# Shaping a minibinder for a MarR-type protein

The target is an HTH marR-type domain-containing protein, from a family of helix-turn-helix transcriptional regulators. Its site is mostly helical and mixes hydrophobic patches with arginines and other polar side chains.

Target sequence: MNTSIPSEQSAILAQSLQTAMRKLRRRLRQQSTLSELSASQLAVLHHLENEGAETVSALARSEGIRPQSMAAIVNSLMAAGFITGNPDPNDGRQTLLSLTDAWYAWVMPRRALRKDWLTRSISASLSEDEQETLSQAISLINRLTDDASNGK

The starting minibinder, 71 residues long: SMSPKEIISKLLRPVGRLMRRLLRRDLGDDVDVDKAVDADDDDDLAGLSDDARFAILLNNFLYDIYYNYFS

Every structure here, and every gain or loss in binding, comes from computation, with no measurement to confirm it. Each step applies a few swaps to the reference, the best design so far. Target residues are marked as such; all others are the binder's.

## L57R and S71Q

L57 rests against target Q18, and S71 hydrogen-bonds to target R111. What happens with arginine and glutamine in their places?

Predicted binding is sharply reduced, and the complex cannot be modelled reliably. The new arginine may be repelled by nearby target R22.

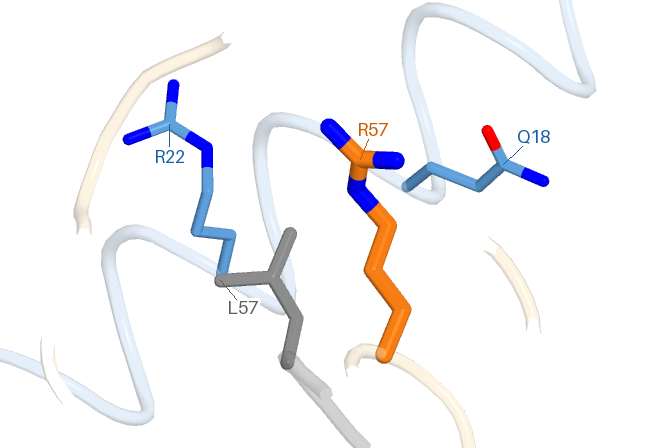
L57R near target Q18 and R22, with the old side chain gray, the new one orange and target residues blue. Only one of the repeated predictions is pictured each time, with dashes for its possible hydrogen bonds; a bond that most other predictions lack is treated as absent in the text.

## D32L, L58N and Y66K

D32 hydrogen-bonds to target S69, while L58 and Y66 touch target T145 and H46. How does the design respond when all three change character?

It is far inferior by the score, with no dependable placement. Losing a polar bond and two packing surfaces together is a plausible cause.

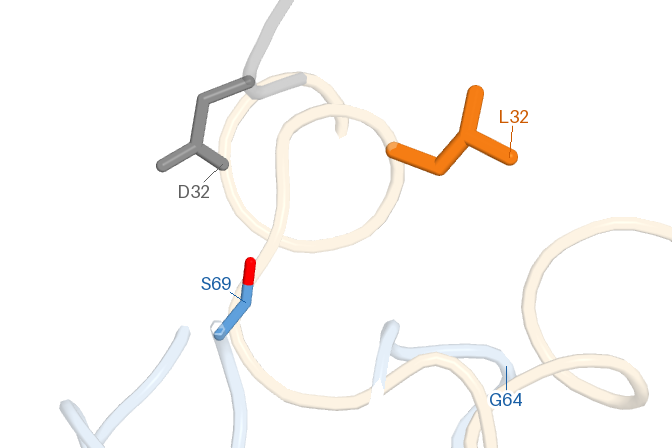
D32L, overlaid on the reference pose, with target G64 and S69.

## L12I and D32F

Suppose L12, against target H46, becomes isoleucine, and D32, bonded to target S69, becomes phenylalanine. Which way does the prediction move?

The variant underperforms in silico, and its pose is uncertain. Neither leucine nor phenylalanine can keep the aspartate's hydrogen bond, which may contribute.

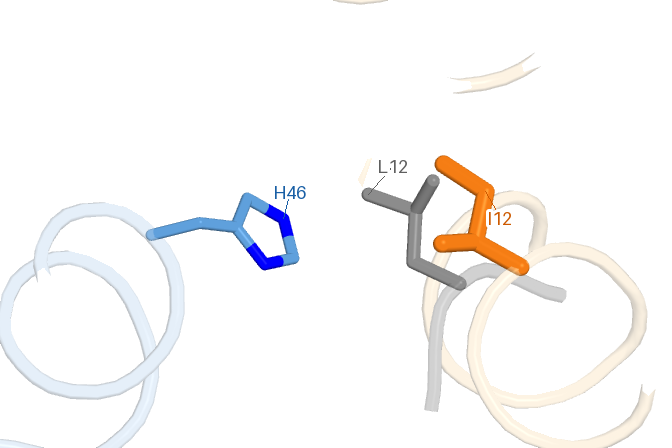
L12I beside target H46.

## L57A, L58F and N68W

L57 and L58 touch target Q18 and T145; N68 bonds to target S32 and meets target R114. What comes of shrinking the first and enlarging the others?

Predicted binding is reduced. With no trustworthy pose, the contacts cannot say why.

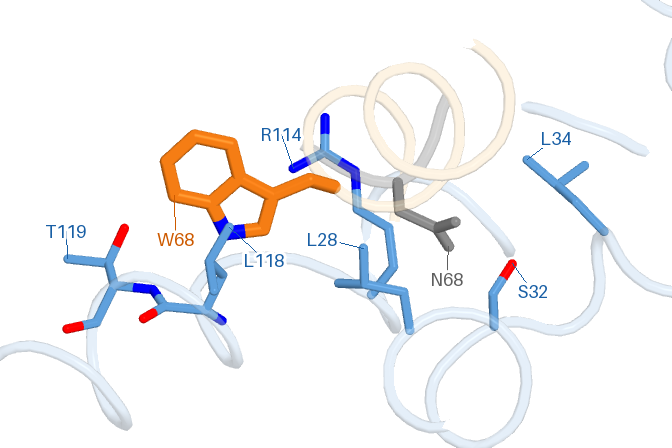
N68W, overlaid on the reference pose, among target L28, S32, L34, R114, L118 and T119.

## D38A, Y67D and F70S

D38 bonds to the backbone of target A39 and S40. Y67 contacts target L34, L42, H46 and E49, while F70 has no lasting partner. What follows when all three shrink?

The design is predicted to bind more tightly and becomes the reference. The pose shifts: D67 forms salt bridges with target R111 and R114 and bonds to target H46, S70 meets target R111, and A38 has no stable contact. An acid probably suits this basic patch, though no swap is isolated.

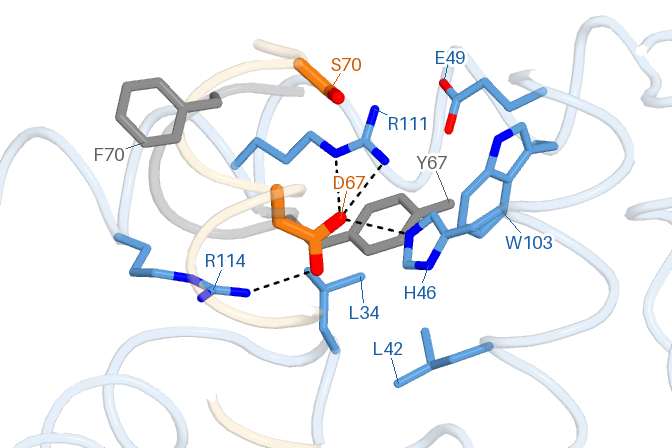
Y67D and F70S with target L34, L42, H46, E49, W103, R111 and R114.

## N60A and D67E

N60 leans on target R25, and D67 pairs with target R111 and R114. Does it matter if the first shortens and the second lengthens?

The pair is predicted to be tolerated, with little change, so the reference stays. A60 only grazes target R29, but E67 still engages target H46 and R111, suggesting that charge matters more than length there.

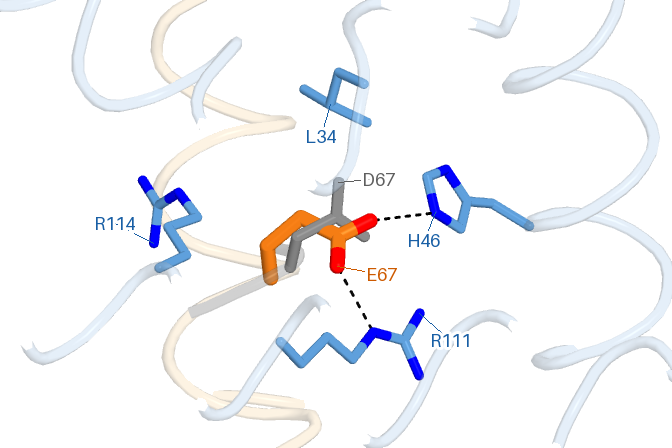
D67E with target L34, H46, R111 and R114.

## R17M, D30K and F61W

R17 bonds to the backbone of target R61 and S62, D30 pairs with target R66, and F61 touches target M21. How do methionine, lysine and tryptophan compare?

They are inferior by the score. W61 keeps its partner, but M17 loses the backbone bonds and K30 the salt bridge, so those polar losses are likely contributors.

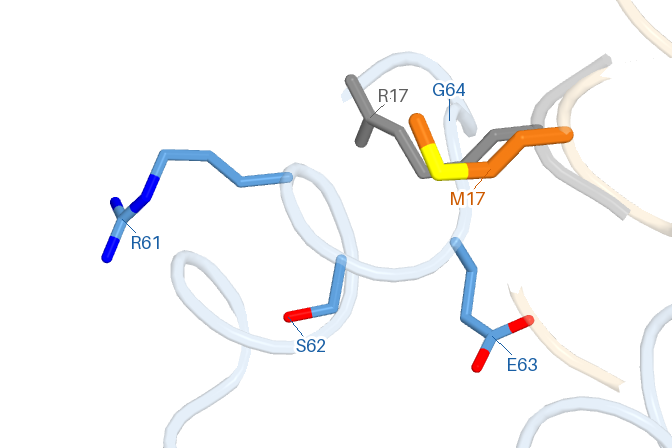
R17M beside target R61, S62, E63 and G64.

## N60T and S71Q

N60 lies against target R25, and S71 against target R111. What do two swaps between neutral polar residues bring?

Predicted binding is improved, and both enter the reference. T60 hydrogen-bonds to target R25 and touches target R29, while V37 and D40 also engage that R25. Q71 merely brushes the target, so threonine looks the likelier contributor, though it is untested alone.

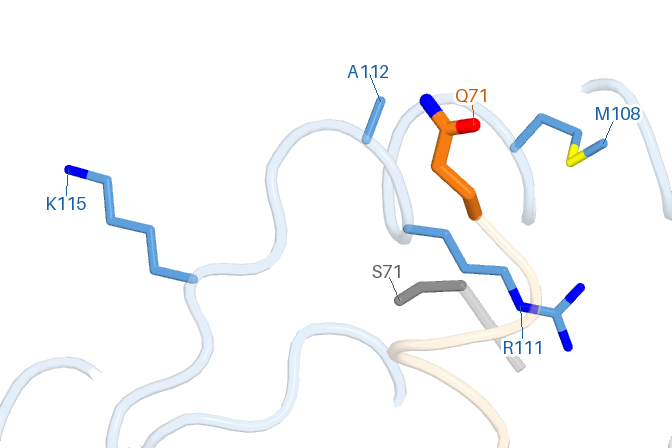
S71Q near target M108, R111, A112 and K115.

## R20M, D29W and T60Q

R20 forms a salt bridge with target E63, the D29 backbone bonds to target R66, and T60 bonds to target R25. Where does replacing all three lead?

The variant is predicted to bind far more weakly and finds no convincing pose. Methionine cannot supply arginine's charge, which may be part of the cost.

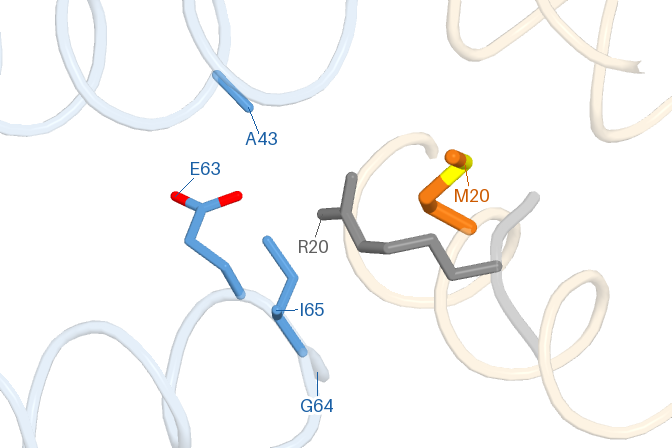
R20M, overlaid on the reference pose, with target A43, E63, G64 and I65.

## T60D, N68D and S70E

T60, N68 and S70 contact target R25, R114 and R111, respectively. What is the effect of three acids beside these arginines?

They are predicted to be damaging. D60 pairs with target R29 but gives up target R25, D68 loses its hydrogen bond, and E70 approaches target E49. Lost bonds and repulsion may outweigh the new attraction.

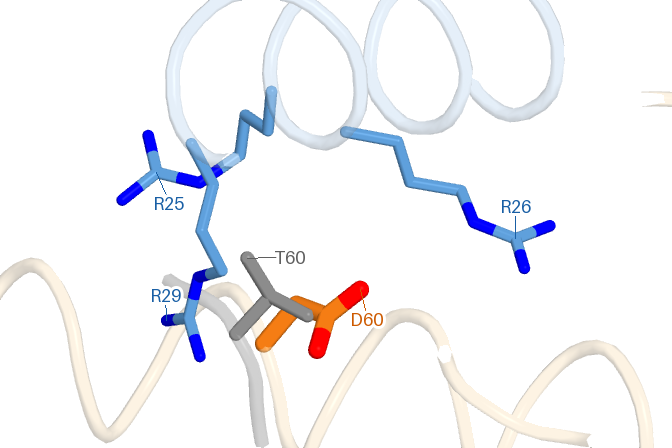
T60D with target R25, R26 and R29.

## D34T, L57E and F61L

D34 hydrogen-bonds to target S38, A39 and S40, while L57 and F61 together cover target M21, L24, R25 and L28. How do threonine, glutamate and leucine fare?

They underperform badly in silico, leaving the pose unresolved. Disturbing the aspartate's network and placing a charge by target M21 could both hurt.

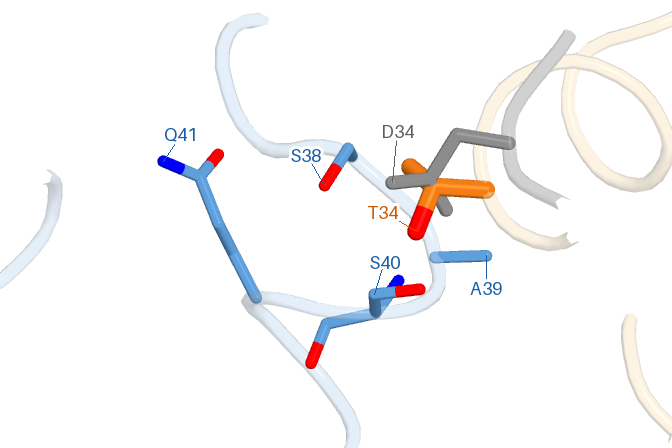
D34T, overlaid on the reference pose, with target S38, A39, S40 and Q41.

## D29E, Y66F and S70G

The D29 backbone bonds to target R66, Y66 bonds to target E49, and S70 touches target R111. What if the acid lengthens and both hydroxyls go?

Predicted binding is reduced. F66 still packs but loses the hydrogen bond, and E29 and G70 hardly reach their partners. Several small losses probably add up.

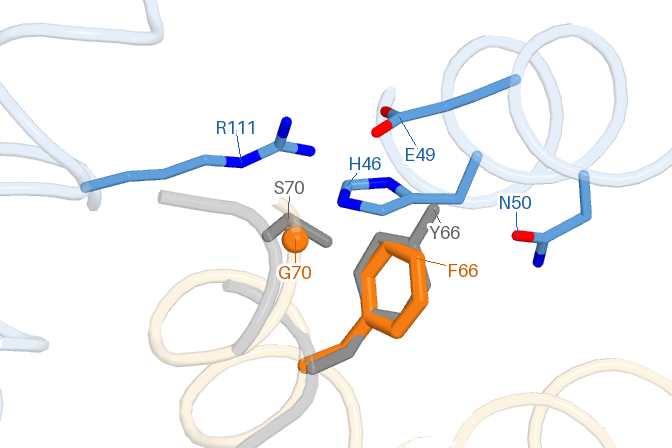
Y66F and S70G, with the reference overlaid on the new pose, near target H46, E49, N50 and R111.

## L18M, L57Y and F61I

L18 has no regular partner; L57 touches target M21 and R25, and F61 target L24, R25 and L28. What happens when 18 becomes methionine, 57 gains a ring and 61 loses one?

The result is superior by the score and becomes the reference. Y57 adds target R22, I61 adds target M21, and M18 remains uninvolved. The binder's backbone also gains bonds to target R25 and R29. Positions 57 and 61, a helical turn apart, may fit better as a pair.

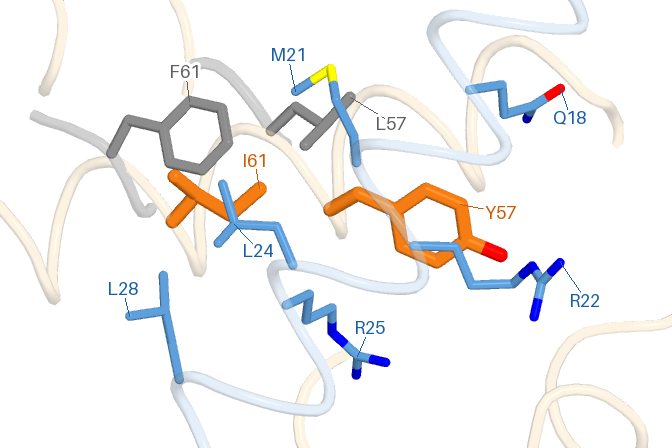
F61I and L57Y against target Q18, M21, R22, L24, R25 and L28.

## R13M and D29T

R13 rests on target S62 and E63, while D29 now only skims target R66. How much changes with methionine and threonine?

Predicted binding is greatly reduced. M13 lies against target H46 and H47, T29 has no steady partner, and R17 loses its bonds to the target backbone. The cost may come from unsettling the first helix.

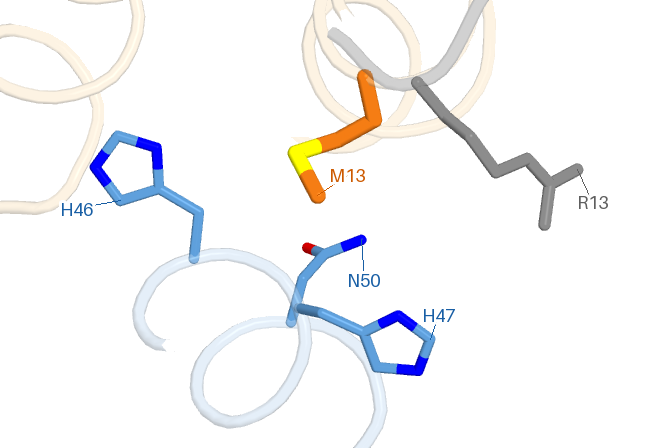
R13M, with the reference overlaid on the new pose, near target H46, H47 and N50.

## R20K and T60L

R20 holds target E63 and I65, and T60 bonds to target R25 while touching target R29. What do lysine and leucine do here?

The design is far inferior by the score. K20 keeps the same contacts, whereas L60 retains only packing against target R25. The lost hydrogen bond may matter, but alanine is tolerated there in an earlier reference, and the contacts do not fully explain so large a drop.

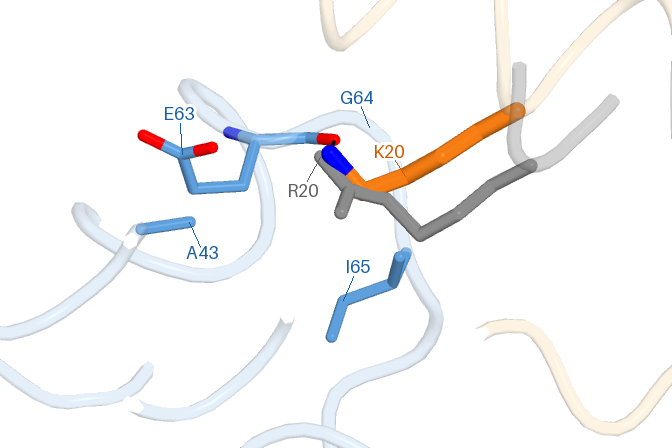
R20K with target A43, E63, G64 and I65.

## Y57F, I61E and D67P

Y57 and I61 cover the patch around target M21, and D67 pairs with target R111. What should we expect from phenylalanine, glutamate and proline?

The combination is predicted to be severely damaging, and no reliable pose emerges. Glutamate probably buries a charge, while proline removes the acid at 67 and may distort the helix.

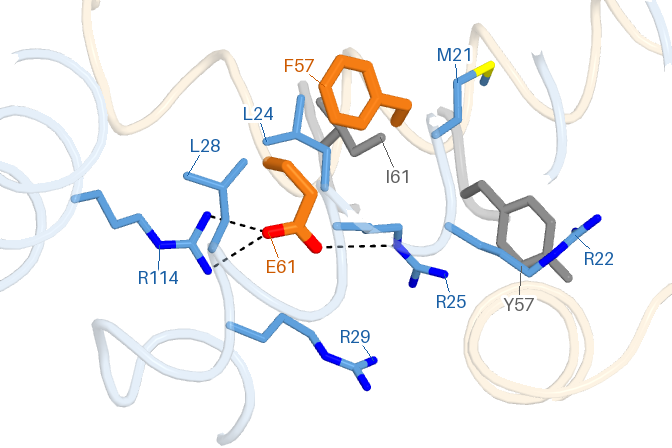
I61E and Y57F with target M21, R22, L24, R25, L28, R29 and R114.

## D40T, D64N and D67S

These aspartates form salt bridges with target R29, R114 and R111, respectively. How do neutral polar side chains compare?

The variant is predicted to bind more weakly. N64 hydrogen-bonds to target R114, but T40 and S67 make only faint contact, and backbone bonds to target R25 and R29 disappear. Polarity alone seems not to replace these charges.

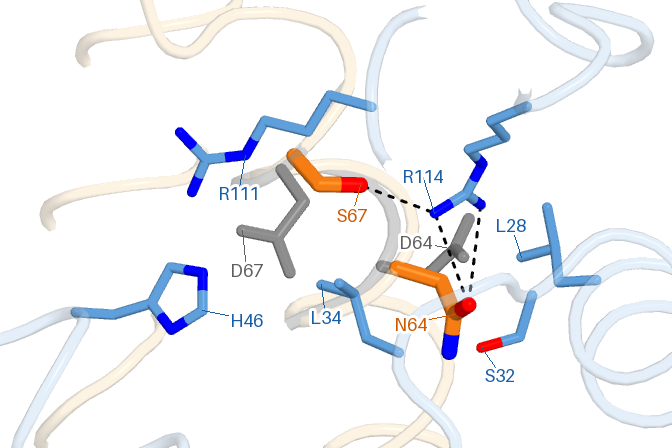
D67S and D64N with target L28, S32, L34, H46, R111 and R114.

## R20E, A38L and T60V

R20 pairs with target E63, the A38 backbone bonds to target R29, and T60 bonds to target R25. What results from a charge reversal and two hydrophobic swaps?

Predicted binding is steeply reduced, and the placement is uncertain. E20 likely repels target E63, and valine lacks threonine's hydroxyl.

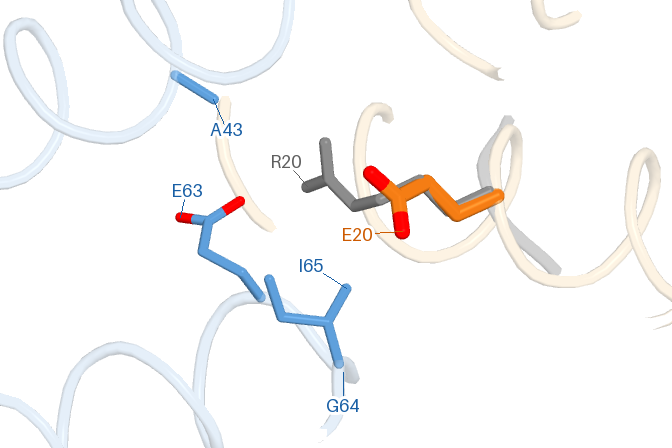
R20E with target A43, E63, G64 and I65.

## The resulting design and what the target wants

The best design carries L18M, D38A, L57Y, N60T, F61I, Y67D, F70S and S71Q. It far outperforms the start in silico, and its interface is modelled with confidence.

Its sequence: SMSPKEIISKLLRPVGRMMRRLLRRDLGDDVDVDKAVAADDDDDLAGLSDDARFAIYLNTILYDIYDNYSQ

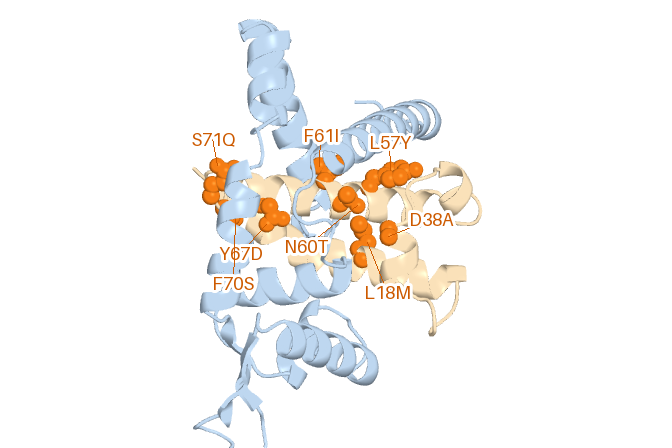
The whole final complex, with the target pale blue, the binder pale orange and side chains that differ from the start as orange spheres.

Because swaps come in groups, preferences at single positions are inferences. The predictions favor a hydrophobic face on the fourth helix, with F54, Y57, L58 and I61 covering the patch formed by target L17, M21, L24 and L28. Beside it, they favor a small hydrogen-bonding threonine at 60 for target R25, tyrosines at 63 and 66 around target H46, and acids at 40, 64 and 67 for target R29, R114 and R111.

Elsewhere, they favor keeping arginines at 13, 17 and 20 along target R61 to I65, and aspartate at 34 against target S38 to S40. They disfavor combinations that put charge at 57 or 61, replace those arginines, put leucine or valine at 60, introduce proline into the fourth helix, or bring an acid close to target E49 or E63.